# Antibody Fv design against a Leptospira VOC family protein

The target was a VOC family protein from Leptospira, possibly a single domain of it.

Target sequence: MPEQNVSRNKTLNLYSINLAGGENCSEPLHFYQSILGGKVLKESFGHAELELQSGLRIVFSKETEHCPVRGGTLTLHMSQNDPIDRILSHCQLLQDVPTQGYSLYEDHWGNWIWLYFAKN

The site spanned helical and strand segments and adjoining loops, and the binder was an antibody Fv. All structures and outcomes here were computed, and none was checked by experiment.

Starting Fv: VH: EVQLVQSGPEVKKPGASIKVSCRASGYTFTRGTITWVRQAPGQGLEWMGWINGSGGKTNSAQKFQGRVTMTTDTSTSTAYMEVRSLRSDDTAVYYCARLLLVLPDDLNKDYWGQGTLVTVSS VL: DIVMTQSPLSLPVTLGQPASISCRSSRGIPEKFGIRFLNWFQQRPGQSPRRLIHNVSKLVSGVPDRFSGSGSRTDFTLKISRVEAEDVGVYYCMQYQRGRYTFGQGTKVEIK

Predicted complex (target, then binder):
């Protein structure tokens, strides 16, 4: 399978996407693990890493004077059995458009979650 | 269509507590947030707090922390707001509302309850 | 906490004339993904409040286009191009940040 090398030589590899971690990154780490699954790679006050089943890493970082961190945005597709209650119990509703099939939430740490309903 | 119907007016003595109800209909209650706002006679609007319909997440203004409790009953789609240790300056109309912060053009609409007058007098 | 300061607090206006209401925040209201959480509400006598404007300048559906909003960061303005009798009431700016809301003190608009 030598031809597997061709296309990757010309692009960067995505390592992680970052979200705001607040004051203790363990808190958002466990919240997002509870809704996305995955395994904890690192867990500390200032830094945490969650690896999803796809291999994508979500990194939580604490903002400091020298390392500003902006809130990130996730878009999640839901089906009828997905754990929306955890989002409902931990996030503030910013926008709800059920007739269009989506809602927007803000978590405790300044990140946004768009929820889109899966079609039947 | 969304409706918010509140409990009727009440008269309370100082030191008592009041629990105002807000029954919601016309949407999936557990997916929405109920915001509580009060207005003393002749005064402006004052945000008190909000609660997710699921009952798990709340937030309240610093002024009311320690005195206000917000709860829900998902089986009746009803939100409750309780103020303890009432004082005369807690006399106000108390509103529940479903407020959105990011509004699409054709679907953005806030919904307000009719208001509940609570009078605190000796 | 953020304080929202409106001026004037009372605004008598002649019918058909313009009106302008100022709202100033004690800290900058950030813009996030093109959205700045600054809103204007109207409360007519004896009625519940209703939202007129969101995201600084976006009219809520069903609000007459004689209303407009503008501003940036700390200074925001609501304008009525020609005041009508139905515009009598109290107008409030409102901000949101990190799960917390603040109303301004209100501006009473009356005809005269």
């Amino acid at each position: 399978m030598p031809e597997q090398n061709v296309s990757r030589n010309k692009t960067l590899n995505l390592y992680s996407i970052n979200l705001a971690g607040g004051e203790n990154c363990s808190e958002p780490l466990h919240f997002y693990q509870s809704i996305l699954g995955g395994k904890v790679l690192k867990e500390s006050f200032g830094h945490a890493e969650l690896e999803l089943q796809s291999g994508l890493r979500i990194v939580f970082s604490k903002e400091t004077e020298h390392c500003p961190v902006r809130g990130g945005t996730l878009t999640l597709h839901m089906s009828q059995n997905d754990p929306i209650d955890r989002i409902l119990s931990h996030c503030q509703l910013l926008q709800d458009v059920p007739t269009q099939g989506y809602s927007l939430y803000e978590d405790h740490w300044g990140n946004w979650i768009w929820l889109y309903f899966a079609k039947n | 269509e969304v409706q918010l119907v509140q409990s009727g007016p009440e008269v309370k003595k100082p030191g008592a507590s009041i629990k105002v109800s807000c029954r919601a209909s016309g949407y999936t209650f557990t997916r929405g947030t109920i915001t509580w706002v009060r207005q003393a006679p002749g005064q402006g609007l004052e945000w008190m707090g909000w609660i997710n319909g699921s009952g798990g997440k709340t937030n309240s203004a610093q002024k009311f922390q320690g005195r206000v409790t917000m709860t829900t009953d998902t089986s009746t789609s009803t939100a409750y707001m309780e103020v303890r240790s009432l004082r005369s300056d807690d006399t106000a109309v108390y509103y529940c509302a479903r407020l959105l912060l990011v509004l699409p053009d054709d679907l953005n609409k806030d919904y307000w309850g009719q208001g509940t007058l609570v009078t605190v007098s000796s | 906490d953020i304080v929202m300061t409106q001026s004037p607090l009372s605004l008598p206006v002649t019918l058909g004339q313009p009106a302008s209401i100022s709202c100033r925040s004690s800290r900058g209201i950030p813009e996030k993904f093109g959205i700045r959480f600054l809103n204007w509400f109207q409360q007519r006598p004896g009625q519940s409040p209703r939202r007129l404007i969101h995201n600084v300048s976006k009219l809520v559906s069903g609000v007459p286009d004689r209303f407009s909003g503008s501003g940036s960061r700390t200074d925001f303005t609501l304008k009525i191009s020609r005041v009508e009798a139905e515009d009598v009431g109290v107008y409030y700016c409102m901000q949101y940040q990190r799960g917390r809301y603040t109303f301004g003190q209100g501006t009473k608009v009356e005809i005269k």

Numbering runs sequentially along each chain and follows no antibody scheme. In the starting model, heavy-chain CDR-H2 lay against target L88 to Q92, and CDR-H3 followed the target strand from L93 to V97. Light-chain CDR-L1 gathered around target W112, while CDR-L3 met target Q92, L94 and E106.

Trial 1. Heavy-chain L103->R replaced a CDR-H3 leucine that only grazed target Q95. The predicted effect was neutral, and the starting design remained the current lead. The arginine found no lasting partner, so its charge probably had little to offer there.

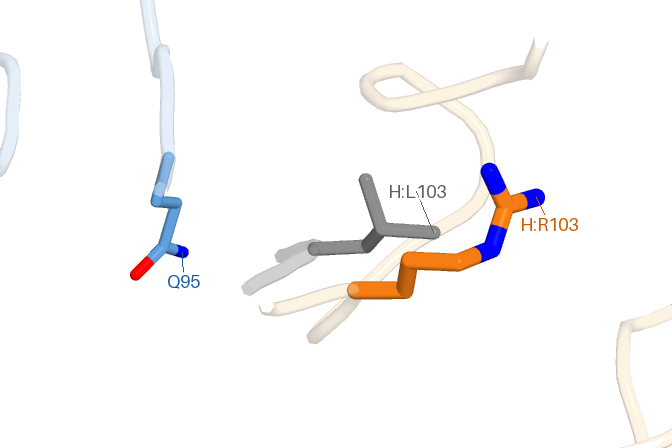
Heavy-chain L103->R near target Q95, with the old side chain gray, the new one orange and the target blue. Throughout, dashed lines are the polar contacts of just the one model drawn; the text goes by what most predictions agree on, which may be fewer bonds.

Trial 2. Heavy-chain G32->S / V102->K changed a CDR-H1 glycine at the edge of target L93 and a CDR-H3 valine resting on target Q95. The pair was inferior by the score and was dropped. No reliable pose emerged, so contacts could not explain the loss or assign it to either change.

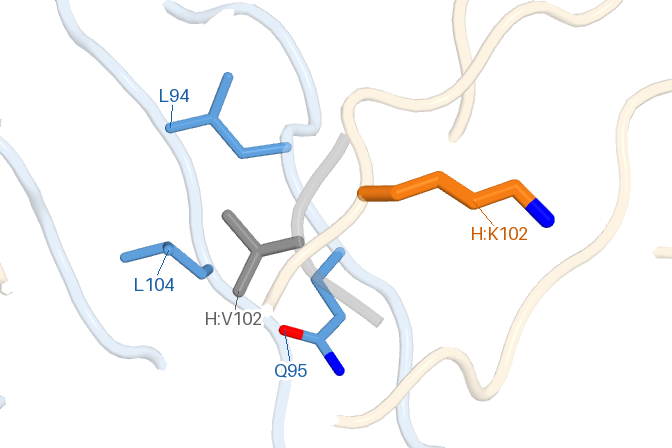
Heavy-chain V102->K with target L94, Q95 and L104.

Trial 3. Light-chain Y96->R replaced a CDR-L3 tyrosine that lay against target Q92 and L94 and hydrogen-bonded to target E106. The predicted effect was positive, making this the current lead. The arginine formed a salt bridge with E106 and a hydrogen bond to Q92, suggesting that a cation suited this acidic spot better than a neutral ring. The pose also shifted and rearranged heavy-chain contacts, so the gain may not have been purely local.

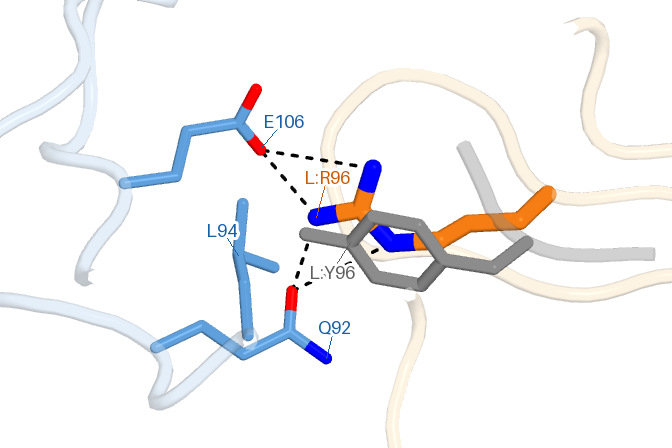
Light-chain Y96->R with target Q92, L94 and E106.

Trial 4. Heavy-chain T30->R altered a CDR-H1 threonine with no stable target contact. It was superior by the score and was carried forward. The longer, positive side chain reached target D85, and that salt bridge was the likely benefit. Heavy-chain S54 also gained a hydrogen bond to the backbone of target L88.

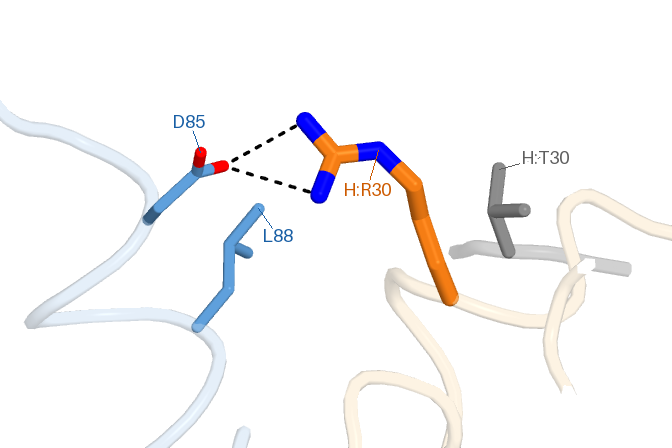
Heavy-chain T30->R with target D85 and L88.

Trial 5. Heavy-chain L103->I / light-chain R96->K made two conservative changes. In the current lead, the leucine touched target Q95 and shared a backbone hydrogen bond with target L94, while the arginine engaged target Q92 and E106. The predicted effect was negative, and neither change was kept. Isoleucine still touched Q95 but lost the backbone bond; lysine held the E106 salt bridge but lost the bond to Q92. Either missing hydrogen bond could have mattered.

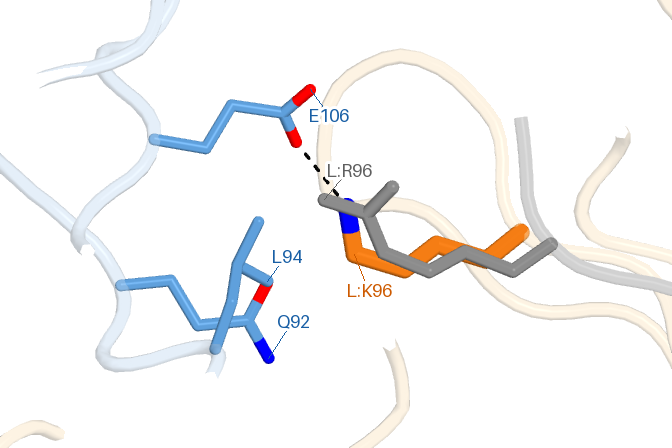
Light-chain R96->K with target Q92, L94 and E106.

Trial 6. Light-chain K32->R changed a CDR-L1 lysine that leaned on target W112 and hydrogen-bonded to the backbone of target G110. The variant was about level with the current lead, which stood. Arginine preserved both contacts and added bonds to the backbone of target G71 and G72, and heavy-chain CDR-H3 gained contacts too. Why these brought no advantage was unclear.

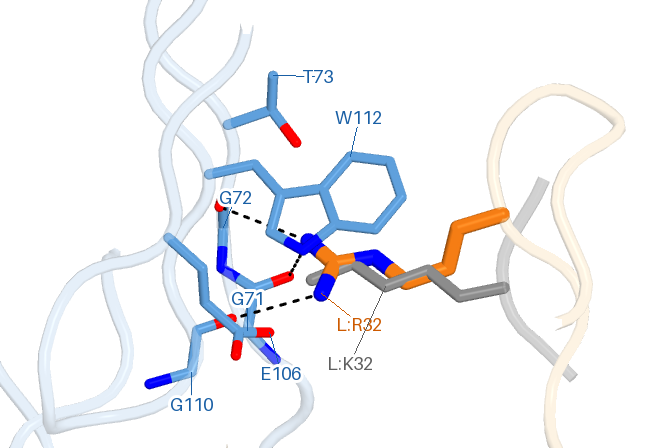
Light-chain K32->R with target G71, G72, G110 and W112.

Trial 7. Heavy-chain T33->Y / G56->P replaced a CDR-H1 threonine that brushed target L93 and a CDR-H2 glycine that brushed target S89. By the score the result was inferior, and it was set aside. Tyrosine settled against target Q92 and L93, while proline stayed at the margin of S89. The contacts did not account for the decline, though proline may have strained the loop or tyrosine crowded its neighbours.

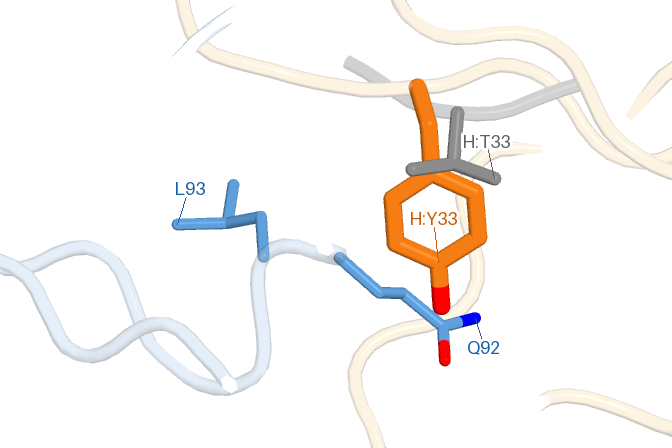
Heavy-chain T33->Y with target Q92 and L93.

Trial 8. Heavy-chain L101->F / light-chain F33->N changed a CDR-H3 leucine lying across target L93, L94 and Q95 and a CDR-L1 phenylalanine against target W112. The predicted effect was positive, and both entered the current lead. Heavy-chain F101 made a backbone hydrogen bond with target L94, while its neighbours L100 and V102 took over the packing along that strand. The asparagine still touched W112. A better-seated CDR-H3 was a plausible cause, but the two changes were not tested apart.

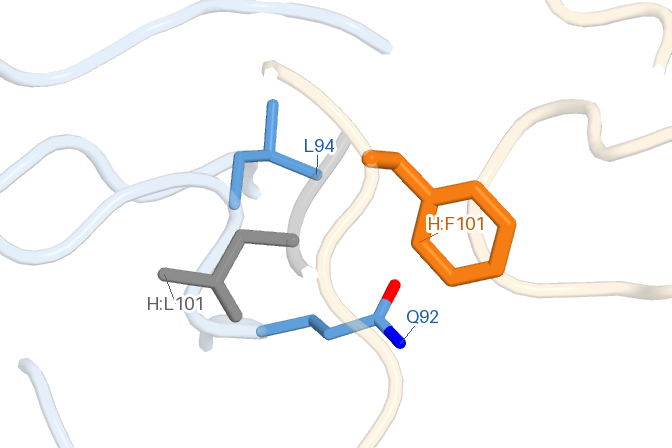
Heavy-chain L101->F with target Q92 and L94, the old binder superimposed on the new pose.

Trial 9. Light-chain R36->T removed a CDR-L1 charge that had no persistent target partner. It made no appreciable difference by the score and was not adopted. Threonine also stayed clear of the target, consistent with a position outside the interface.

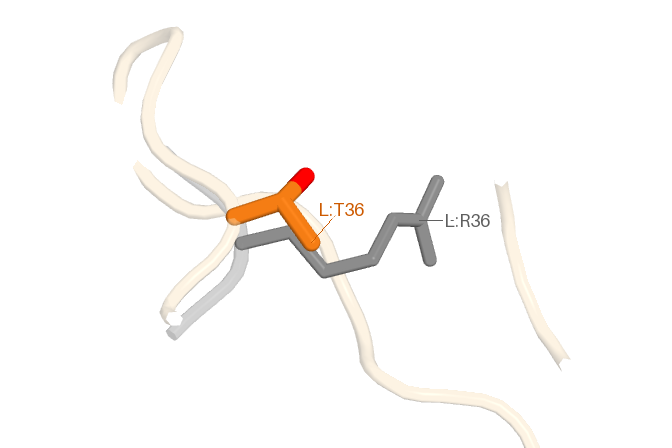
Light-chain R36->T, with no target residue near enough to draw.

Trial 10. Heavy-chain R30->V / N52->Y / F101->Y touched all three heavy-chain CDRs. The arginine had paired with target D85 and rested on L88, the asparagine had hydrogen-bonded to the backbone of target L88 and C91, and the phenylalanine had bonded backbone to backbone with target L94. The predicted effect was strongly negative, and the current lead stayed. Valine lost the salt bridge, and Y52 traded its predecessor's hydrogen bonds for packing against target L88, S89 and C91. Since heavy-chain Y101 kept the backbone bond, the polar losses at the other two positions were the likelier causes.

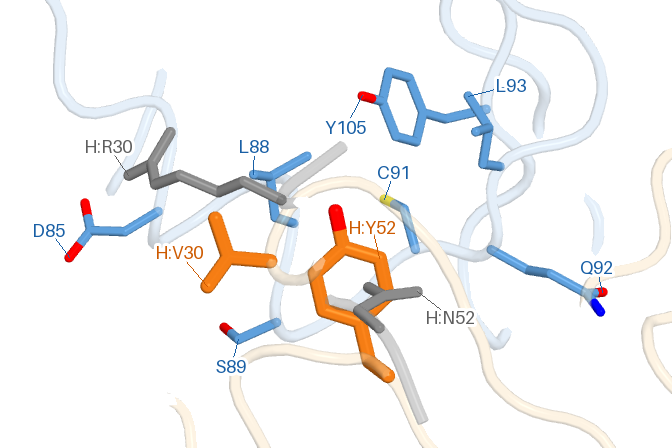
Heavy-chain R30->V / N52->Y with target D85, L88, S89 and C91.

Trial 11. Heavy-chain R31->W replaced a CDR-H1 arginine that formed a salt bridge with target D96 and a hydrogen bond to target S103. This was inferior by the score and was discarded. Tryptophan lay against target I84, L88 and F117 and bonded through its backbone to target Y105. The added hydrophobic contact apparently did not repay the lost charge pair and hydrogen bond.

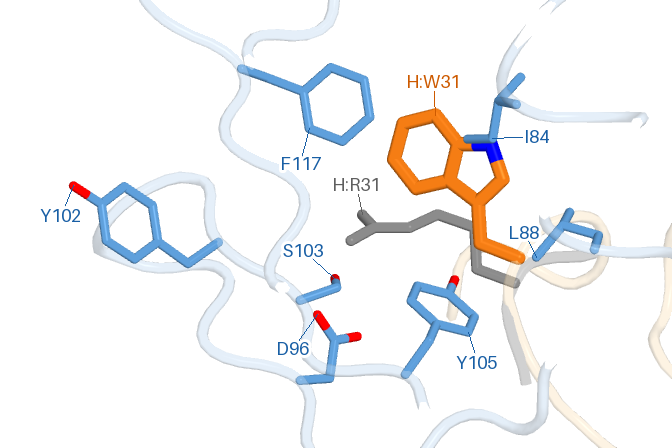
Heavy-chain R31->W with target I84, L88, D96, S103, Y105 and F117.

Trial 12. Heavy-chain G32->F / S54->N / L107->E changed the glycine skimming target L93, a CDR-H2 serine against target L88 and a CDR-H3 leucine without a regular contact. The combination was superior by the score and became the current lead. Phenylalanine covered target L93 and D96, asparagine stayed on L88, and glutamate had no stable partner. Filling the space beside L93 may have helped most, although no variant isolated it.

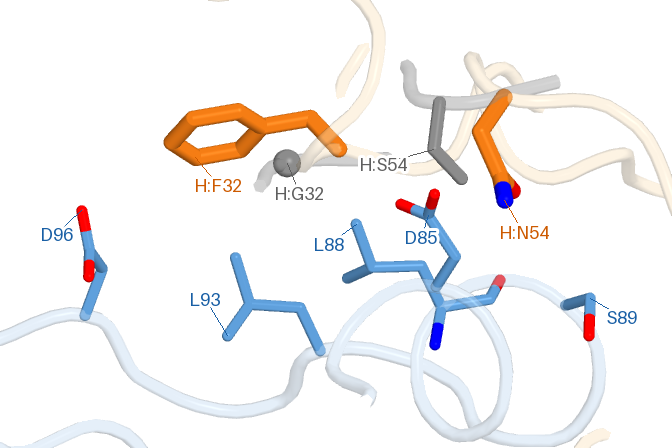
Heavy-chain G32->F / S54->N with target D85, L88, S89, L93 and D96.

Trial 13. Heavy-chain N52->W / G56->N replaced the CDR-H2 asparagine bonded to the backbone of target L88 and C91 and the glycine just reaching target S89. The predicted effect was negative, so both were left behind. Tryptophan packed broadly and kept a bond to C91 but not L88, and the new asparagine rested on S89. Heavy-chain N54 lost its contact with L88, and heavy-chain K57 its backbone bond with S89, suggesting that the added bulk disturbed the loop's fit.

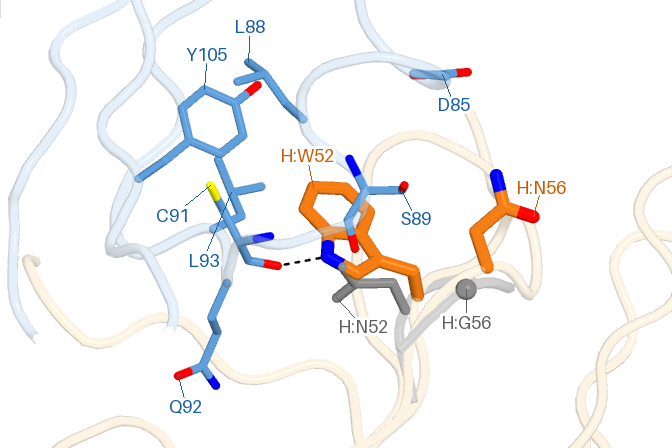
Heavy-chain N52->W / G56->N with target L88, S89, C91, Q92 and Y105.

Trial 14. Heavy-chain K57->A / L100->M changed a CDR-H2 lysine that shared a backbone hydrogen bond with target S89 and a CDR-H3 leucine against target L93. Superior by the score, this variant became the current lead. Alanine bonded backbone to backbone with target L88 and touched H90, while methionine stretched along target L93, L94 and Q95. Heavy-chain N54 and E107 gained hydrogen bonds to target D85 and T99, respectively. The smaller alanine, the more flexible methionine or both may have allowed a closer fit.

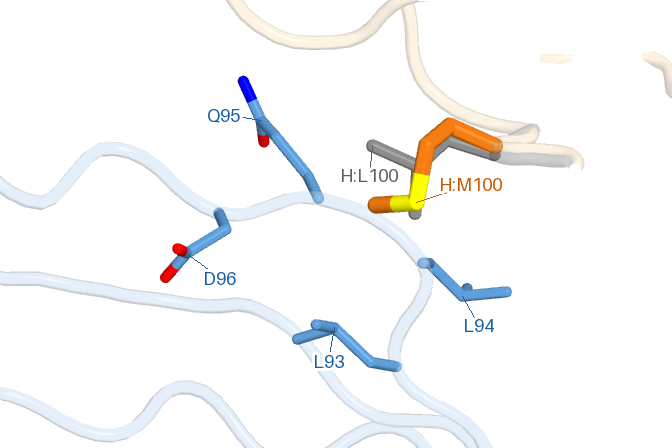
Heavy-chain L100->M with target L93, L94, Q95 and D96.

Trial 15. Heavy-chain R31->K changed the arginine that now paired with target D96 and hydrogen-bonded to target Y105. The predicted effect was neutral, and arginine was retained. Lysine kept the salt bridge, bonded to target S103 and lay against target L93 and D96. Together with the tryptophan result, this suggested that positive charge mattered more here than exact shape.

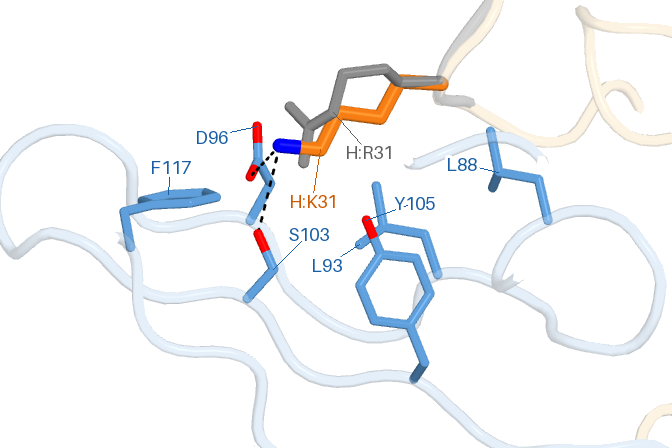
Heavy-chain R31->K with target L93, D96, S103 and Y105.

The best design came from trial 14. It was far superior to the start by the score, and its interface was predicted with confidence. It carried heavy-chain T30->R / G32->F / S54->N / K57->A / L100->M / L101->F / L107->E and light-chain F33->N / Y96->R.

Final Fv: VH: EVQLVQSGPEVKKPGASIKVSCRASGYTFRRFTITWVRQAPGQGLEWMGWINGNGGATNSAQKFQGRVTMTTDTSTSTAYMEVRSLRSDDTAVYYCARLMFVLPDDENKDYWGQGTLVTVSS VL: DIVMTQSPLSLPVTLGQPASISCRSSRGIPEKNGIRFLNWFQQRPGQSPRRLIHNVSKLVSGVPDRFSGSGSRTDFTLKISRVEAEDVGVYYCMQRQRGRYTFGQGTKVEIK

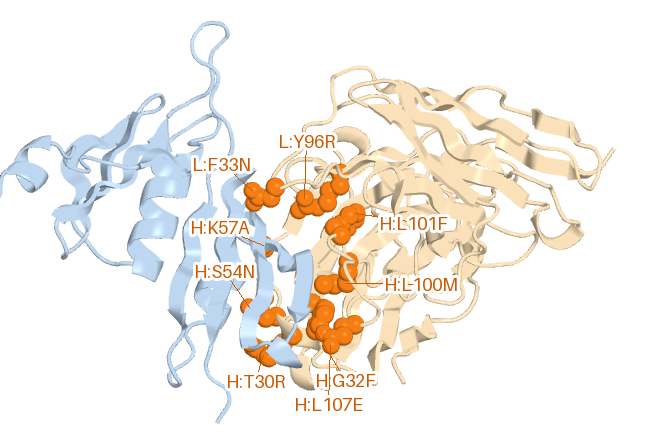
The final complex, with the target pale blue, the binder pale orange and side chains that differ from the start as orange spheres.

The predictions favored positive side chains opposite the target's acids: arginine at heavy-chain 30 for D85, arginine or lysine at heavy-chain 31 for D96, and arginine at light-chain 96 for E106 and nearby Q92. Single changes supported each of these. Along target L93 to D96, they favored hydrophobic packing from heavy-chain F32, M100 and V102, with CDR-H3 backbone bonds to target L94, though that evidence came from combined changes. Heavy-chain N52 and A57 supplied compact residues that bonded to the target backbone at L88, and N52 also at C91, while light-chain CDR-L1 surrounded target W112.

The predictions disfavored hydrophobic replacements for the heavy-chain salt bridges, most clearly at position 31. Large aromatics at heavy-chain 52 and replacements of heavy-chain G56 appeared only in inferior combinations, so they warranted caution without being individually convicted. Extra contacts alone did not ensure a gain, least of all when they displaced a charge pair or a backbone hydrogen bond.